# Mutating an antibody Fv against a Brevibacillus LpdD-like protein

The target, an LpdD-like chaperone-like domain-containing protein from Brevibacillus (possibly one domain of it): MKKRPFNIEVRRQMMGDDIVYLIGGGVVHIGAVATAYWQDEQVKVELITLPGHKEDQLALECASLACEHQKCTVTAIVGIHIDQASKEEIMLAVKTAREAMHEELFGETK

The starting Fv, numbered sequentially along each chain: VH: EVQLVESGGGLIQPGGSLRLSCAASGLNVSAFYMHWVRQAPGKGLEWVSVLFISGSTNYADSVKGRFTISRNNSKNTLYLQMNSLRAEDTAIYYCARDNLIAYDSWGQGTLVTVSS VL: DIQMTQSPSSVSASVGDRVTITCRASQGIDTWLAWYQQKPGKAPQLLIYAEDKLNSGVPPRFSGSGSGTDFTLTITSLQPEDFASYYCQQQDYNLIATFGGGTKVEIK

Here is the predicted structure of the unmutated complex.
């Protein structure tokens, strides 16, 4: 099974034909929420950032990519917290989350 | 289908300015990370700049303070404003979309020549 | 800054040959490396991402390997359409990127 740094995980939840992705790691919480949707044959995205959190970039990018790929409305909820993270740990967490989301969308699934 | 079309290149004297455009179709430039990459004649690829979905930016040290990346959402167009141009800025300039781990869509490029 | 050192700078080869291109990062980048192909007069195209994963439509004669600092692109049976320049690339989590110097694969 997949072993990811900081127990980073992507969980998919359907809401009708639309999708919610829960992207968590370390001490899991809600740091940012982004919703992407199709309008006029283009993907639009809206972001809610909670104070003091840096997950907004991950939320935006995950929602936008998933919306484009899945052709539906997508909400990404991101909460990854590592106590007193070093720059190296932050870099690893962000890259791990990006890889995990890419695998979720383009990897083998059952 | 995703298409990226660059324009605005041309011949300019050192110290001059140009604005490059990258018109997108099949994607929303405000919904993705967008990059400029350049290639001097006969040379390799050099990353220039990125525009984040949030509107934040990063630049290569060689262009910092002279180049500005931006977008116009209503025109679905990415821009590169190039000021204080130097001979070493001569290159084909490409725009590219970032799919989180790599640049999966590129334009065909626009040539900027900086020469006296 | 992470420097990407690519070698060789050029290689002459015949159709059917096995071609190996290497890329070395100045510090560890795990598997977060991409390869691009650029045919003469054309834009680059994504070939391989995440070190060893083929982009859609890329023929299986292309493969990537390596991890950490040392990476390899291999073409197992060179075809006429493969005569091109190849670039490795890494980017950090702030999306600042570095390309290798490129390898031109030419007909012998």
């Amino acid at each position: 099974m997949k072993k990811r740094p900081f127990n980073i995980e992507v969980r998919r939840q359907m809401m009708g034909d639309d999708i919610v992705y829960l992207i968590g790691g370390g001490v899991v919480h809600i740091g940012a929420v982004a919703t992407a949707y199709w309008q006029d044959e283009q993907v639009k995205v809206e972001l809610i950032t909670l104070p003091g959190h840096k997950e907004d970039q991950l939320a935006l990018e995950c929602a936008s990519l998933a919306c484009e790929h899945q052709k539906c409305t997508v909400t990404a909820i991101v909460g990854i917290h590592i106590d007193q993270a070093s720059k190296e740990e932050i870099m690893l967490a962000v890259k791990t989350a990006r890889e995990a989301m890419h695998e979720e969308l383009f990897g083998e699934t059952k | 289908e995703v298409q990226l079309v660059e324009s605005g290149g041309g011949l300019i004297q050192p110290g001059g300015s140009l604005r490059l455009s990258c018109a997108a179709s099949g994607l929303n430039v405000s919904a993705f990370y967008m990059h400029w990459v350049r290639q001097a004649p006969g040379k390799g690829l050099e990353w220039v700049s990125v525009l984040f979905i949030s509107g934040s930016t990063n630049y290569a040290d060689s262009v910092k303070g002279r180049f500005t990346i931006s977008r116009n959402n209503s025109k679905n167009t990415l821009y590169l404003q190039m000021n204080s141009l130097r001979a070493e800025d001569t290159a084909i300039y490409y725009c590219a979309r970032d799919n989180l781990i790599a640049y999966d869509s590129w334009g065909q490029g626009t040539l900027v020549t900086v020469s006296s | 800054d992470i420097q990407m050192t690519q070698s060789p700078s050029s290689v002459s080869a015949s159709v059917g040959d096995r071609v190996t291109i290497t890329c070395r990062a100045s510090q560890g980048i795990d598997t977060w490396l991409a390869w691009y192909q650029q045919k003469p007069g054309k834009a680059p195209q994504l070939l391989i991402y995440a070190e060893d994963k083929l982009n859609s439509g890329v023929p299986p004669r292309f493969s990537g390997s390596g991890s950490g600092t040392d990476f390899t692109l291999t073409i197992t049976s060179l075809q006429p359409e493969d005569f091109a320049s190849y670039y490795c690339q890494q980017q950090d989590y702030n999306l600042i990127a570095t390309f290798g110097g490129g390898t031109k694969v030419e007909i012998k």

All structures and effects on binding described here came from computational prediction, not from laboratory experiments.

## 1. Heavy-chain Y33N + I53F and light-chain D92W

Heavy-chain Tyr33 (CDR-H1) hydrogen-bonded to the target's helical Gln57 and Glu61, while Ile53 (CDR-H2) lay against target Leu60 and Glu61. Light-chain Asp92 (CDR-L3) grazed target Lys95 and Arg98.

The predicted verdict on the three mutations was greatly reduced binding. The Fv could no longer be placed reliably on the target, leaving no contacts to interpret and no way to apportion blame.

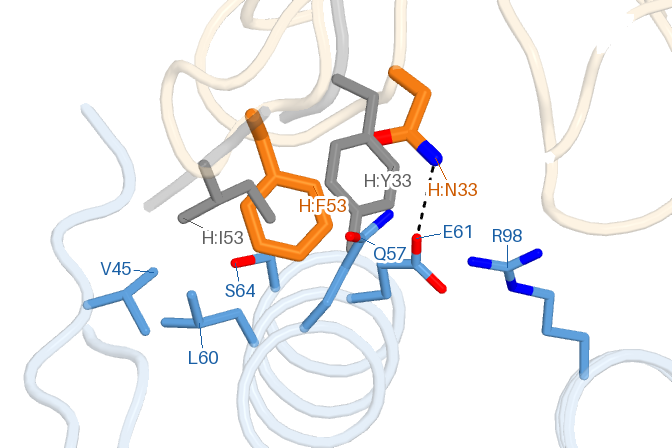
Heavy-chain I53F + Y33N near target Gln57, Leu60 and Glu61, with old side chains gray, new ones orange and target residues blue. Here and below, any dashes link polar atoms that lie close in one sampled model; some don't hold up in repeat predictions, and the text doesn't count them.

## 2. Light-chain W32L

Trp32 (CDR-L1) rested on target Leu92 and Lys95 and hydrogen-bonded to Glu99, all helical residues.

For the W32L variant, the predicted strength of binding shrank. Leucine touched target Lys95 and Glu99, but missed Leu92 and had no side-chain hydrogen-bond donor. Light-chain Gln91 lost its backbone bond to Lys95, and light-chain Glu51 approached the similarly charged Glu99. In this background, nothing seemed to offset those costs.

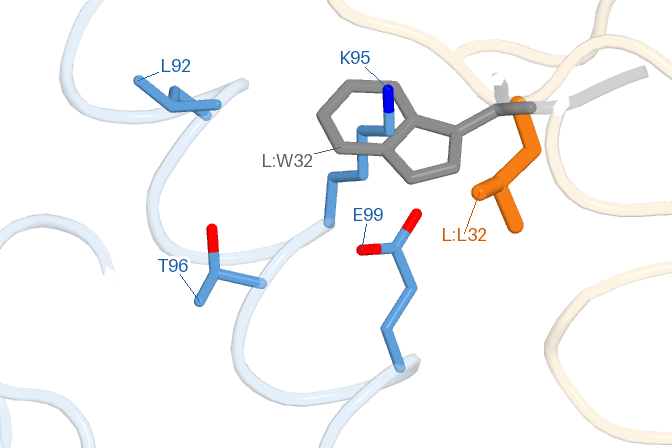
Light-chain W32L beside target Leu92, Lys95 and Glu99.

## 3. Heavy-chain Y33A

Tyr33 pressed against target Glu61 and hydrogen-bonded both to it and to the side chain and backbone of Gln57.

Y33A appeared highly beneficial to predicted binding and became the current lead. Alanine made no lasting contact, but the heavy-chain Ser54 backbone now bonded to target Gln57, and light-chain Leu95 reached target Arg98. Despite its hydrogen bonds, the bulky ring may have kept neighbouring loops from settling onto the target.

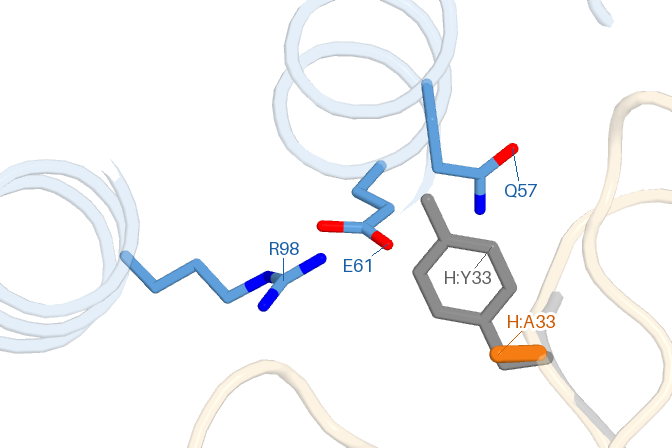
Heavy-chain Y33A with target Gln57, Glu61 and Arg98.

## 4. Heavy-chain I53R and light-chain Y93D

Heavy-chain Ile53 contacted target Leu60 and Glu61. Light-chain Tyr93 (CDR-L3) covered target Ile90, Met91 and Val94, and its backbone bonded to Arg98.

The computed verdict on this pair was sharply reduced binding, with no dependable pose. Both mutations brought charge to greasy surfaces, where shedding water would be costly, so either could have been responsible.

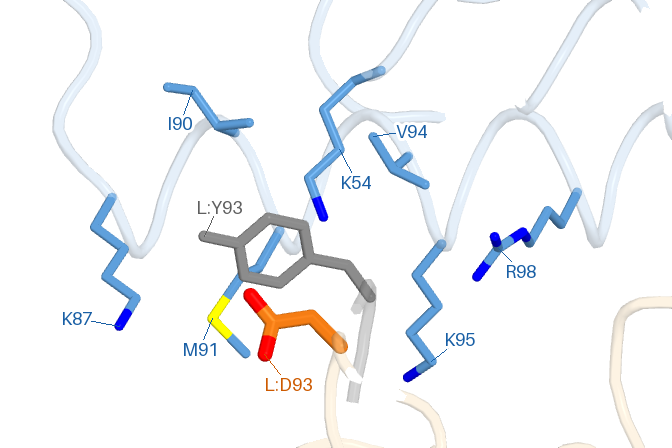
Light-chain Y93D by target Ile90, Met91, Val94 and Arg98.

## 5. Heavy-chain F32A + S54R

Phe32 (CDR-H1) spanned target Ser64, Leu65 and Glu68, and Ser54 (CDR-H2) made its backbone bond to target Gln57.

For this variant, the modelled strength of binding fell. Ala32 retained only target Leu65, while Arg54 traded the bond for contact with target Leu60. CDR-H1 also rearranged its hydrogen bonds. The missing ring was a plausible cause, though it was not tested separately.

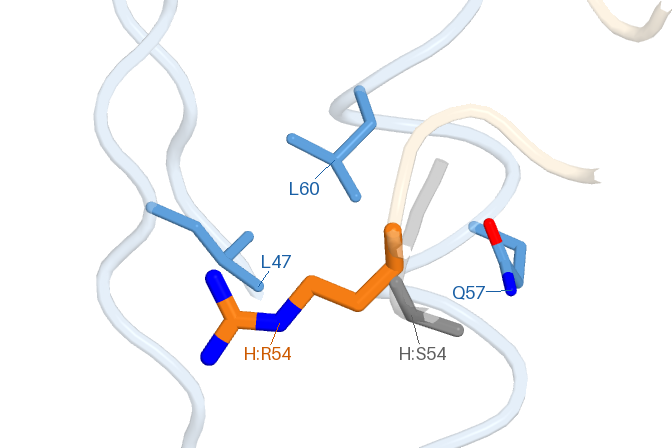
Heavy-chain S54R near target Leu47, Gln57 and Leu60.

## 6. Heavy-chain R97I

Arg97 (CDR-H3) formed a salt bridge with target Glu68.

R97I appeared detrimental to binding in the prediction. Isoleucine made no stable target contact. Heavy-chain Asn28 switched its hydrogen bonding from target Val43 to Glu68, and heavy-chain Ala31 and Phe32 let go of target Ser64. The salt bridge probably both satisfied the acid and helped position CDR-H1.

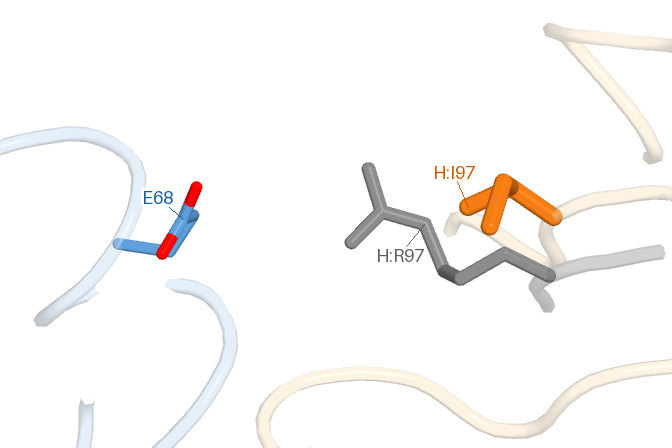
Heavy-chain R97I opposite target Glu68.

## 7. Heavy-chain S30E + S54D and light-chain I29A

Heavy-chain Ser30 (CDR-H1) brushed target Val45, and Ser54 bonded to target Gln57. Light-chain Ile29 (CDR-L1) had no persistent target contact.

The predicted verdict on this trio was much weaker binding. The new acids only skimmed the target, the Gln57 bond vanished, and Ala29 made no steady contact. Light-chain Trp32 shifted from target Leu92 and Glu99 to Arg98. Ile29 may have supported its loop from within, but the three effects could not be separated.

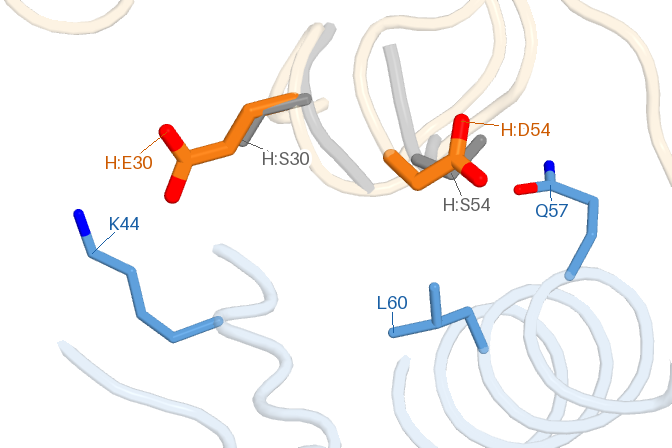
Heavy-chain S54D + S30E with target Lys44, Gln57 and Leu60.

## 8. Light-chain Y49F

The framework residue Tyr49 leaned on target His102.

For the Y49F variant, the predicted strength of binding persisted, and the current lead was retained. Phenylalanine kept the same contact, suggesting that the hydroxyl added little to the ring.

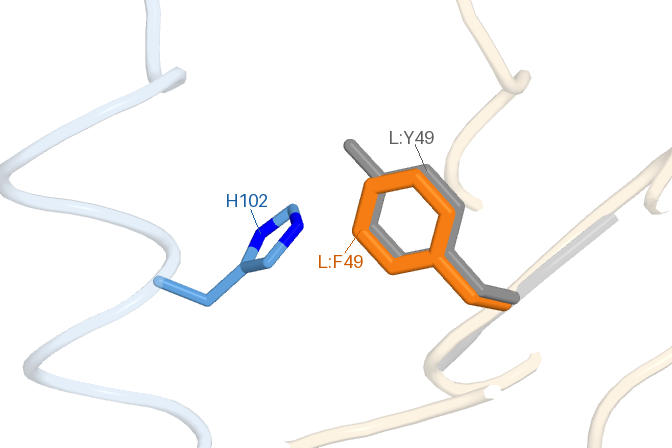
Light-chain Y49F against target His102.

## 9. Heavy-chain A31P

Ala31 (CDR-H1) touched Val43 on a target strand, and its backbone bonded to target Ser64.

A31P appeared detrimental to computed binding. Proline contacted target Val43, Ser64 and Glu68, but the bond disappeared, and heavy-chain Asn28 turned from the strand toward Glu68. Proline lacks a backbone NH and stiffens a loop, which may have outweighed the contacts gained.

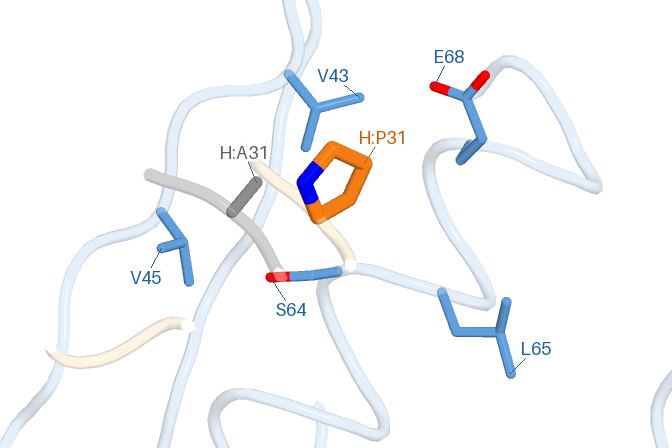
Heavy-chain A31P among target Val43, Ser64 and Glu68.

## 10. Heavy-chain N28G

Asn28 (CDR-H1) lay against target Gln42 and hydrogen-bonded to the Val43 backbone.

The predicted verdict on N28G was essentially unchanged binding, so it was not adopted. Glycine scarcely reached either residue, and heavy-chain Ser54 lost its bond to target Gln57. Neither bond seemed essential, perhaps because water could substitute for such polar partners.

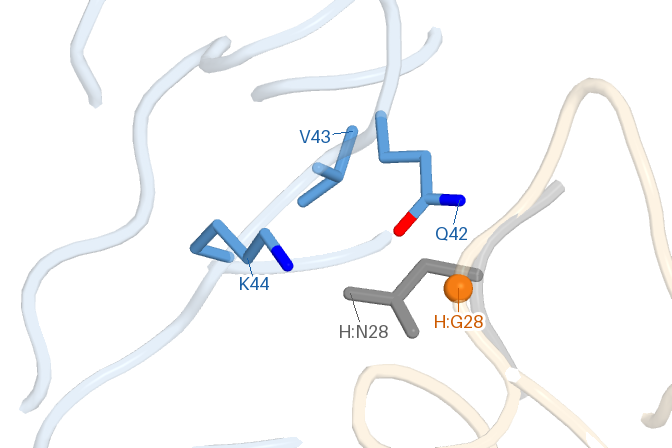
Heavy-chain N28G beside target Gln42, Val43 and Lys44.

## 11. Heavy-chain N99T and light-chain W32L

Heavy-chain Asn99 (CDR-H3) made glancing contact with target Leu65 and His102. Light-chain Trp32 still engaged target Leu92, Lys95 and Glu99.

For this variant, the predicted strength of binding grew, and it became the current lead. Thr99 settled against target Leu65, which plausibly suited its methyl group, and Leu32 met target Lys95, Arg98 and Glu99. Heavy-chain Leu100 gained contact with target Cys62 and a backbone bond to Arg98, while light-chain Tyr93 lost its own bond to that arginine.

W32L alone had lowered predicted binding in step 2. Its effect may have depended on N99T or Y33A, or its cost may simply have been outweighed.

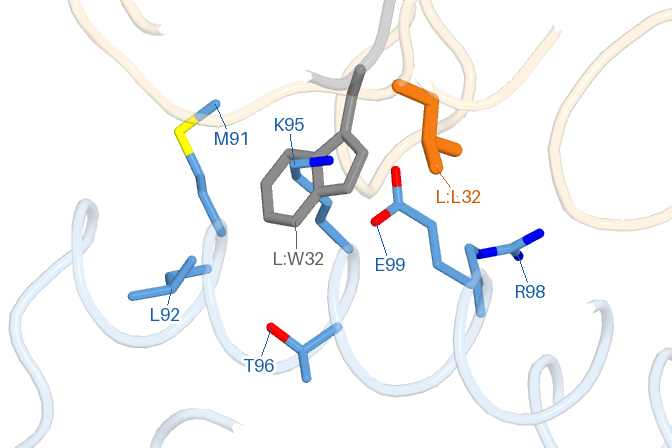
Light-chain W32L with target Lys95, Arg98 and Glu99.

## 12. Heavy-chain I101Y

Ile101 (CDR-H3) nestled against target Arg98, Glu99 and His102.

I101Y appeared severely detrimental to modelled binding. Tyrosine touched the same residues, but heavy-chain Leu100 lost its target Cys62 contact and its bond to Arg98, and light-chain Leu32 left target Glu99. The larger ring probably crowded its neighbours.

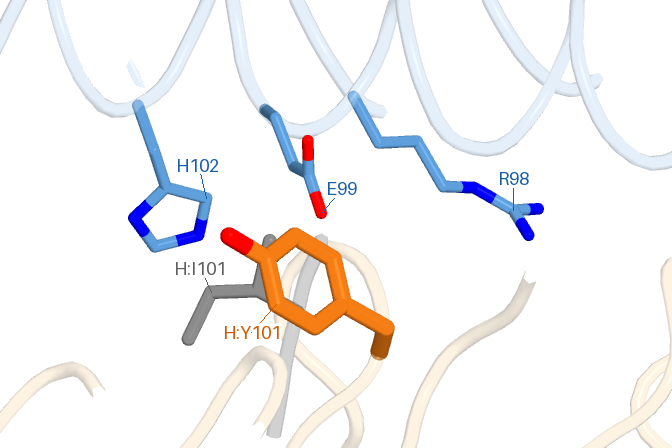
Heavy-chain I101Y against target Arg98, Glu99 and His102.

## 13. Heavy-chain S54T + D98N + I101V

In the current lead, Ser54 only brushed target Gln57 and Leu60. Asp98 (CDR-H3) sat close to the acidic target Glu61, and Ile101 contacted target Arg98, Glu99 and His102.

The predicted verdict on these mutations was improved binding, and all three were carried forward. Thr54 lay against target Gln57 and bonded to it through its backbone. Asn98 made no lasting contact but removed the like-charge pairing, and Val101 kept target Glu99 and His102. Less repulsion and a snugger CDR-H2 were both plausible explanations, and no mutation could be credited alone.

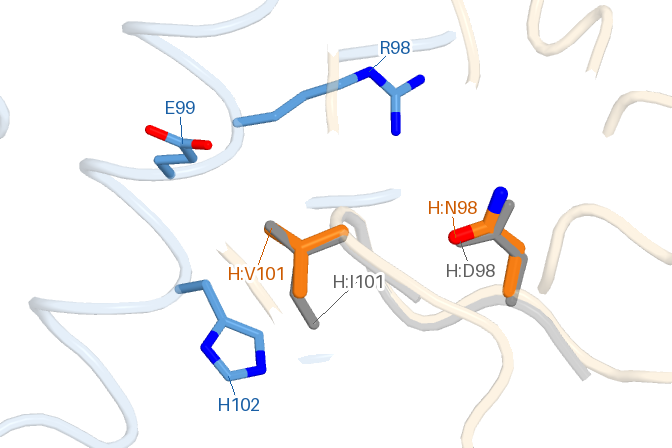
Heavy-chain I101V + D98N with target Arg98, Glu99 and His102.

## 14. Heavy-chain F52L

Phe52 (CDR-H2) rested on target Gln57.

For the F52L variant, the computed strength of binding held roughly steady, and the current lead stayed. Leucine preserved the contact, so aromaticity seemed unnecessary. The backbone bond to target Arg98 passed from heavy-chain Leu100 to light-chain Tyr93, apparently an even trade.

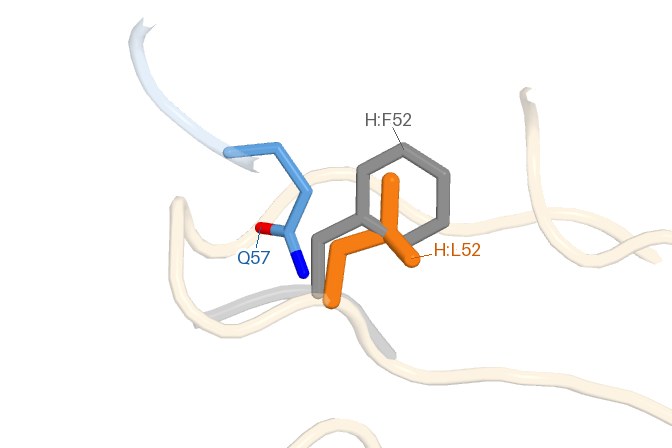
Heavy-chain F52L beside target Gln57.

## 15. Heavy-chain F32I and light-chain Y93A

Heavy-chain Phe32 covered target Ser64, Leu65 and Glu68, and light-chain Tyr93 covered target Ile90, Met91 and Val94.

The pair appeared strongly detrimental to predicted binding. Ile32 hardly reached Leu65, and Ala93 lost Ile90, although its backbone bonded to target Arg98. Removing two broad rings probably sacrificed too much packing, but their shares were unresolved.

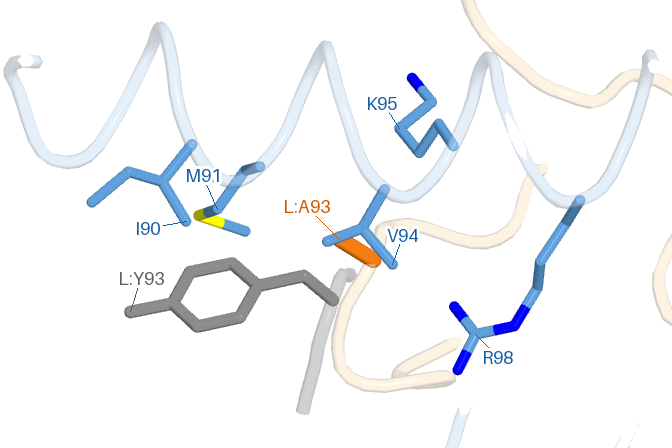
Light-chain Y93A by target Ile90, Met91 and Val94.

## 16. Heavy-chain N28I + A31H and light-chain L95Q

Heavy-chain Asn28 engaged target Gln42 and Val43, while Ala31 touched Val43 and bonded to target Ser64. Light-chain Leu95 (CDR-L3) lay along target Arg98.

The modelled verdict on this set was greatly reduced binding. His31 spread across target Val43, Lys44, Val45 and Ser64 but lost the bond. Ile28 and Gln95 only grazed the target. Since Asn28 had been dispensable in step 10, crowding at position 31 or weaker packing on Arg98 seemed likelier causes, though neither was isolated.

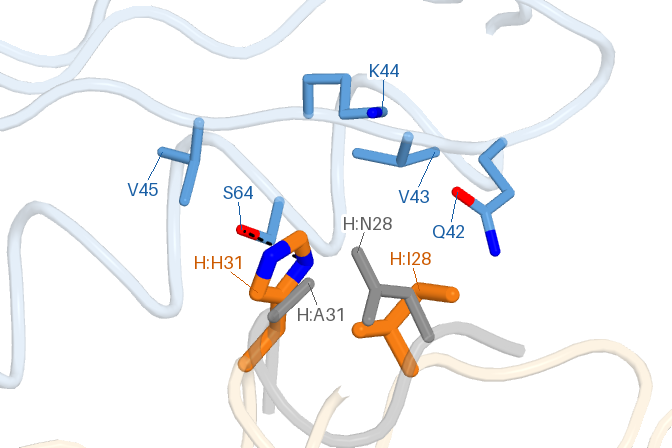
Heavy-chain A31H + N28I along target Gln42 to Val45, with Ser64.

## The best design and what the target favored

The best design came from step 13 and carried heavy-chain Y33A + S54T + D98N + N99T + I101V and light-chain W32L. Its predicted binding far exceeded that of the starting Fv, and its interface was modelled with confidence.

Its sequence: VH: EVQLVESGGGLIQPGGSLRLSCAASGLNVSAFAMHWVRQAPGKGLEWVSVLFITGSTNYADSVKGRFTISRNNSKNTLYLQMNSLRAEDTAIYYCARNTLVAYDSWGQGTLVTVSS VL: DIQMTQSPSSVSASVGDRVTITCRASQGIDTLLAWYQQKPGKAPQLLIYAEDKLNSGVPPRFSGSGSGTDFTLTITSLQPEDFASYYCQQQDYNLIATFGGGTKVEIK

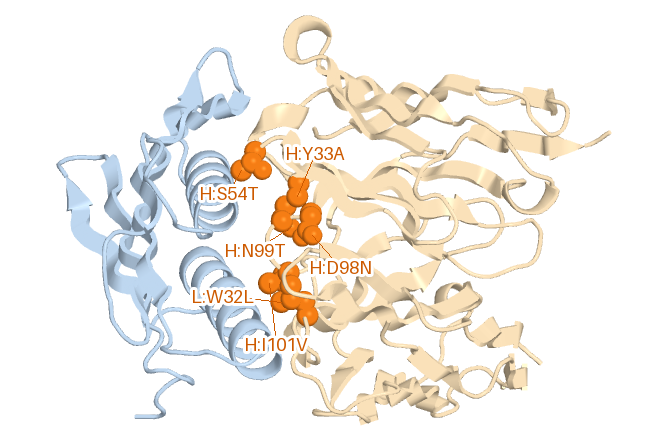
The final complex, with the target pale blue, the Fv pale orange and mutated side chains as orange spheres.

The predictions favored close packing on two helical stretches of the target. Along target Gln57 to Glu68, they favored a small heavy-chain residue 33, Ala31 with its backbone bond to Ser64, and the positive Arg97 opposite Glu68. Evidence from combined mutations also supported aromatic Phe32, nonpolar Ile53, threonines at 54 and 99, and a neutral residue 98 near target Glu61, all in the heavy chain.

Along target Ile90 to His102, the preferred designs kept light-chain Tyr93 on the hydrophobic patch and light-chain Leu95 against Arg98, although neither was tested alone. Heavy-chain Leu100, never mutated, bridged both stretches, and neighbouring position 101 suited a compact aliphatic side chain. Light-chain position 32 accepted leucine only alongside other mutations, whereas heavy-chain N28G and F52L and light-chain Y49F were each tolerated.

The predictions argued against proline at heavy-chain 31, a bulky ring at heavy-chain 101 and loss of the salt bridge to target Glu68. More tentatively, they disfavored charges at heavy-chain 53 and 54 or light-chain 93, and removing the rings at heavy-chain 32 and light-chain 93.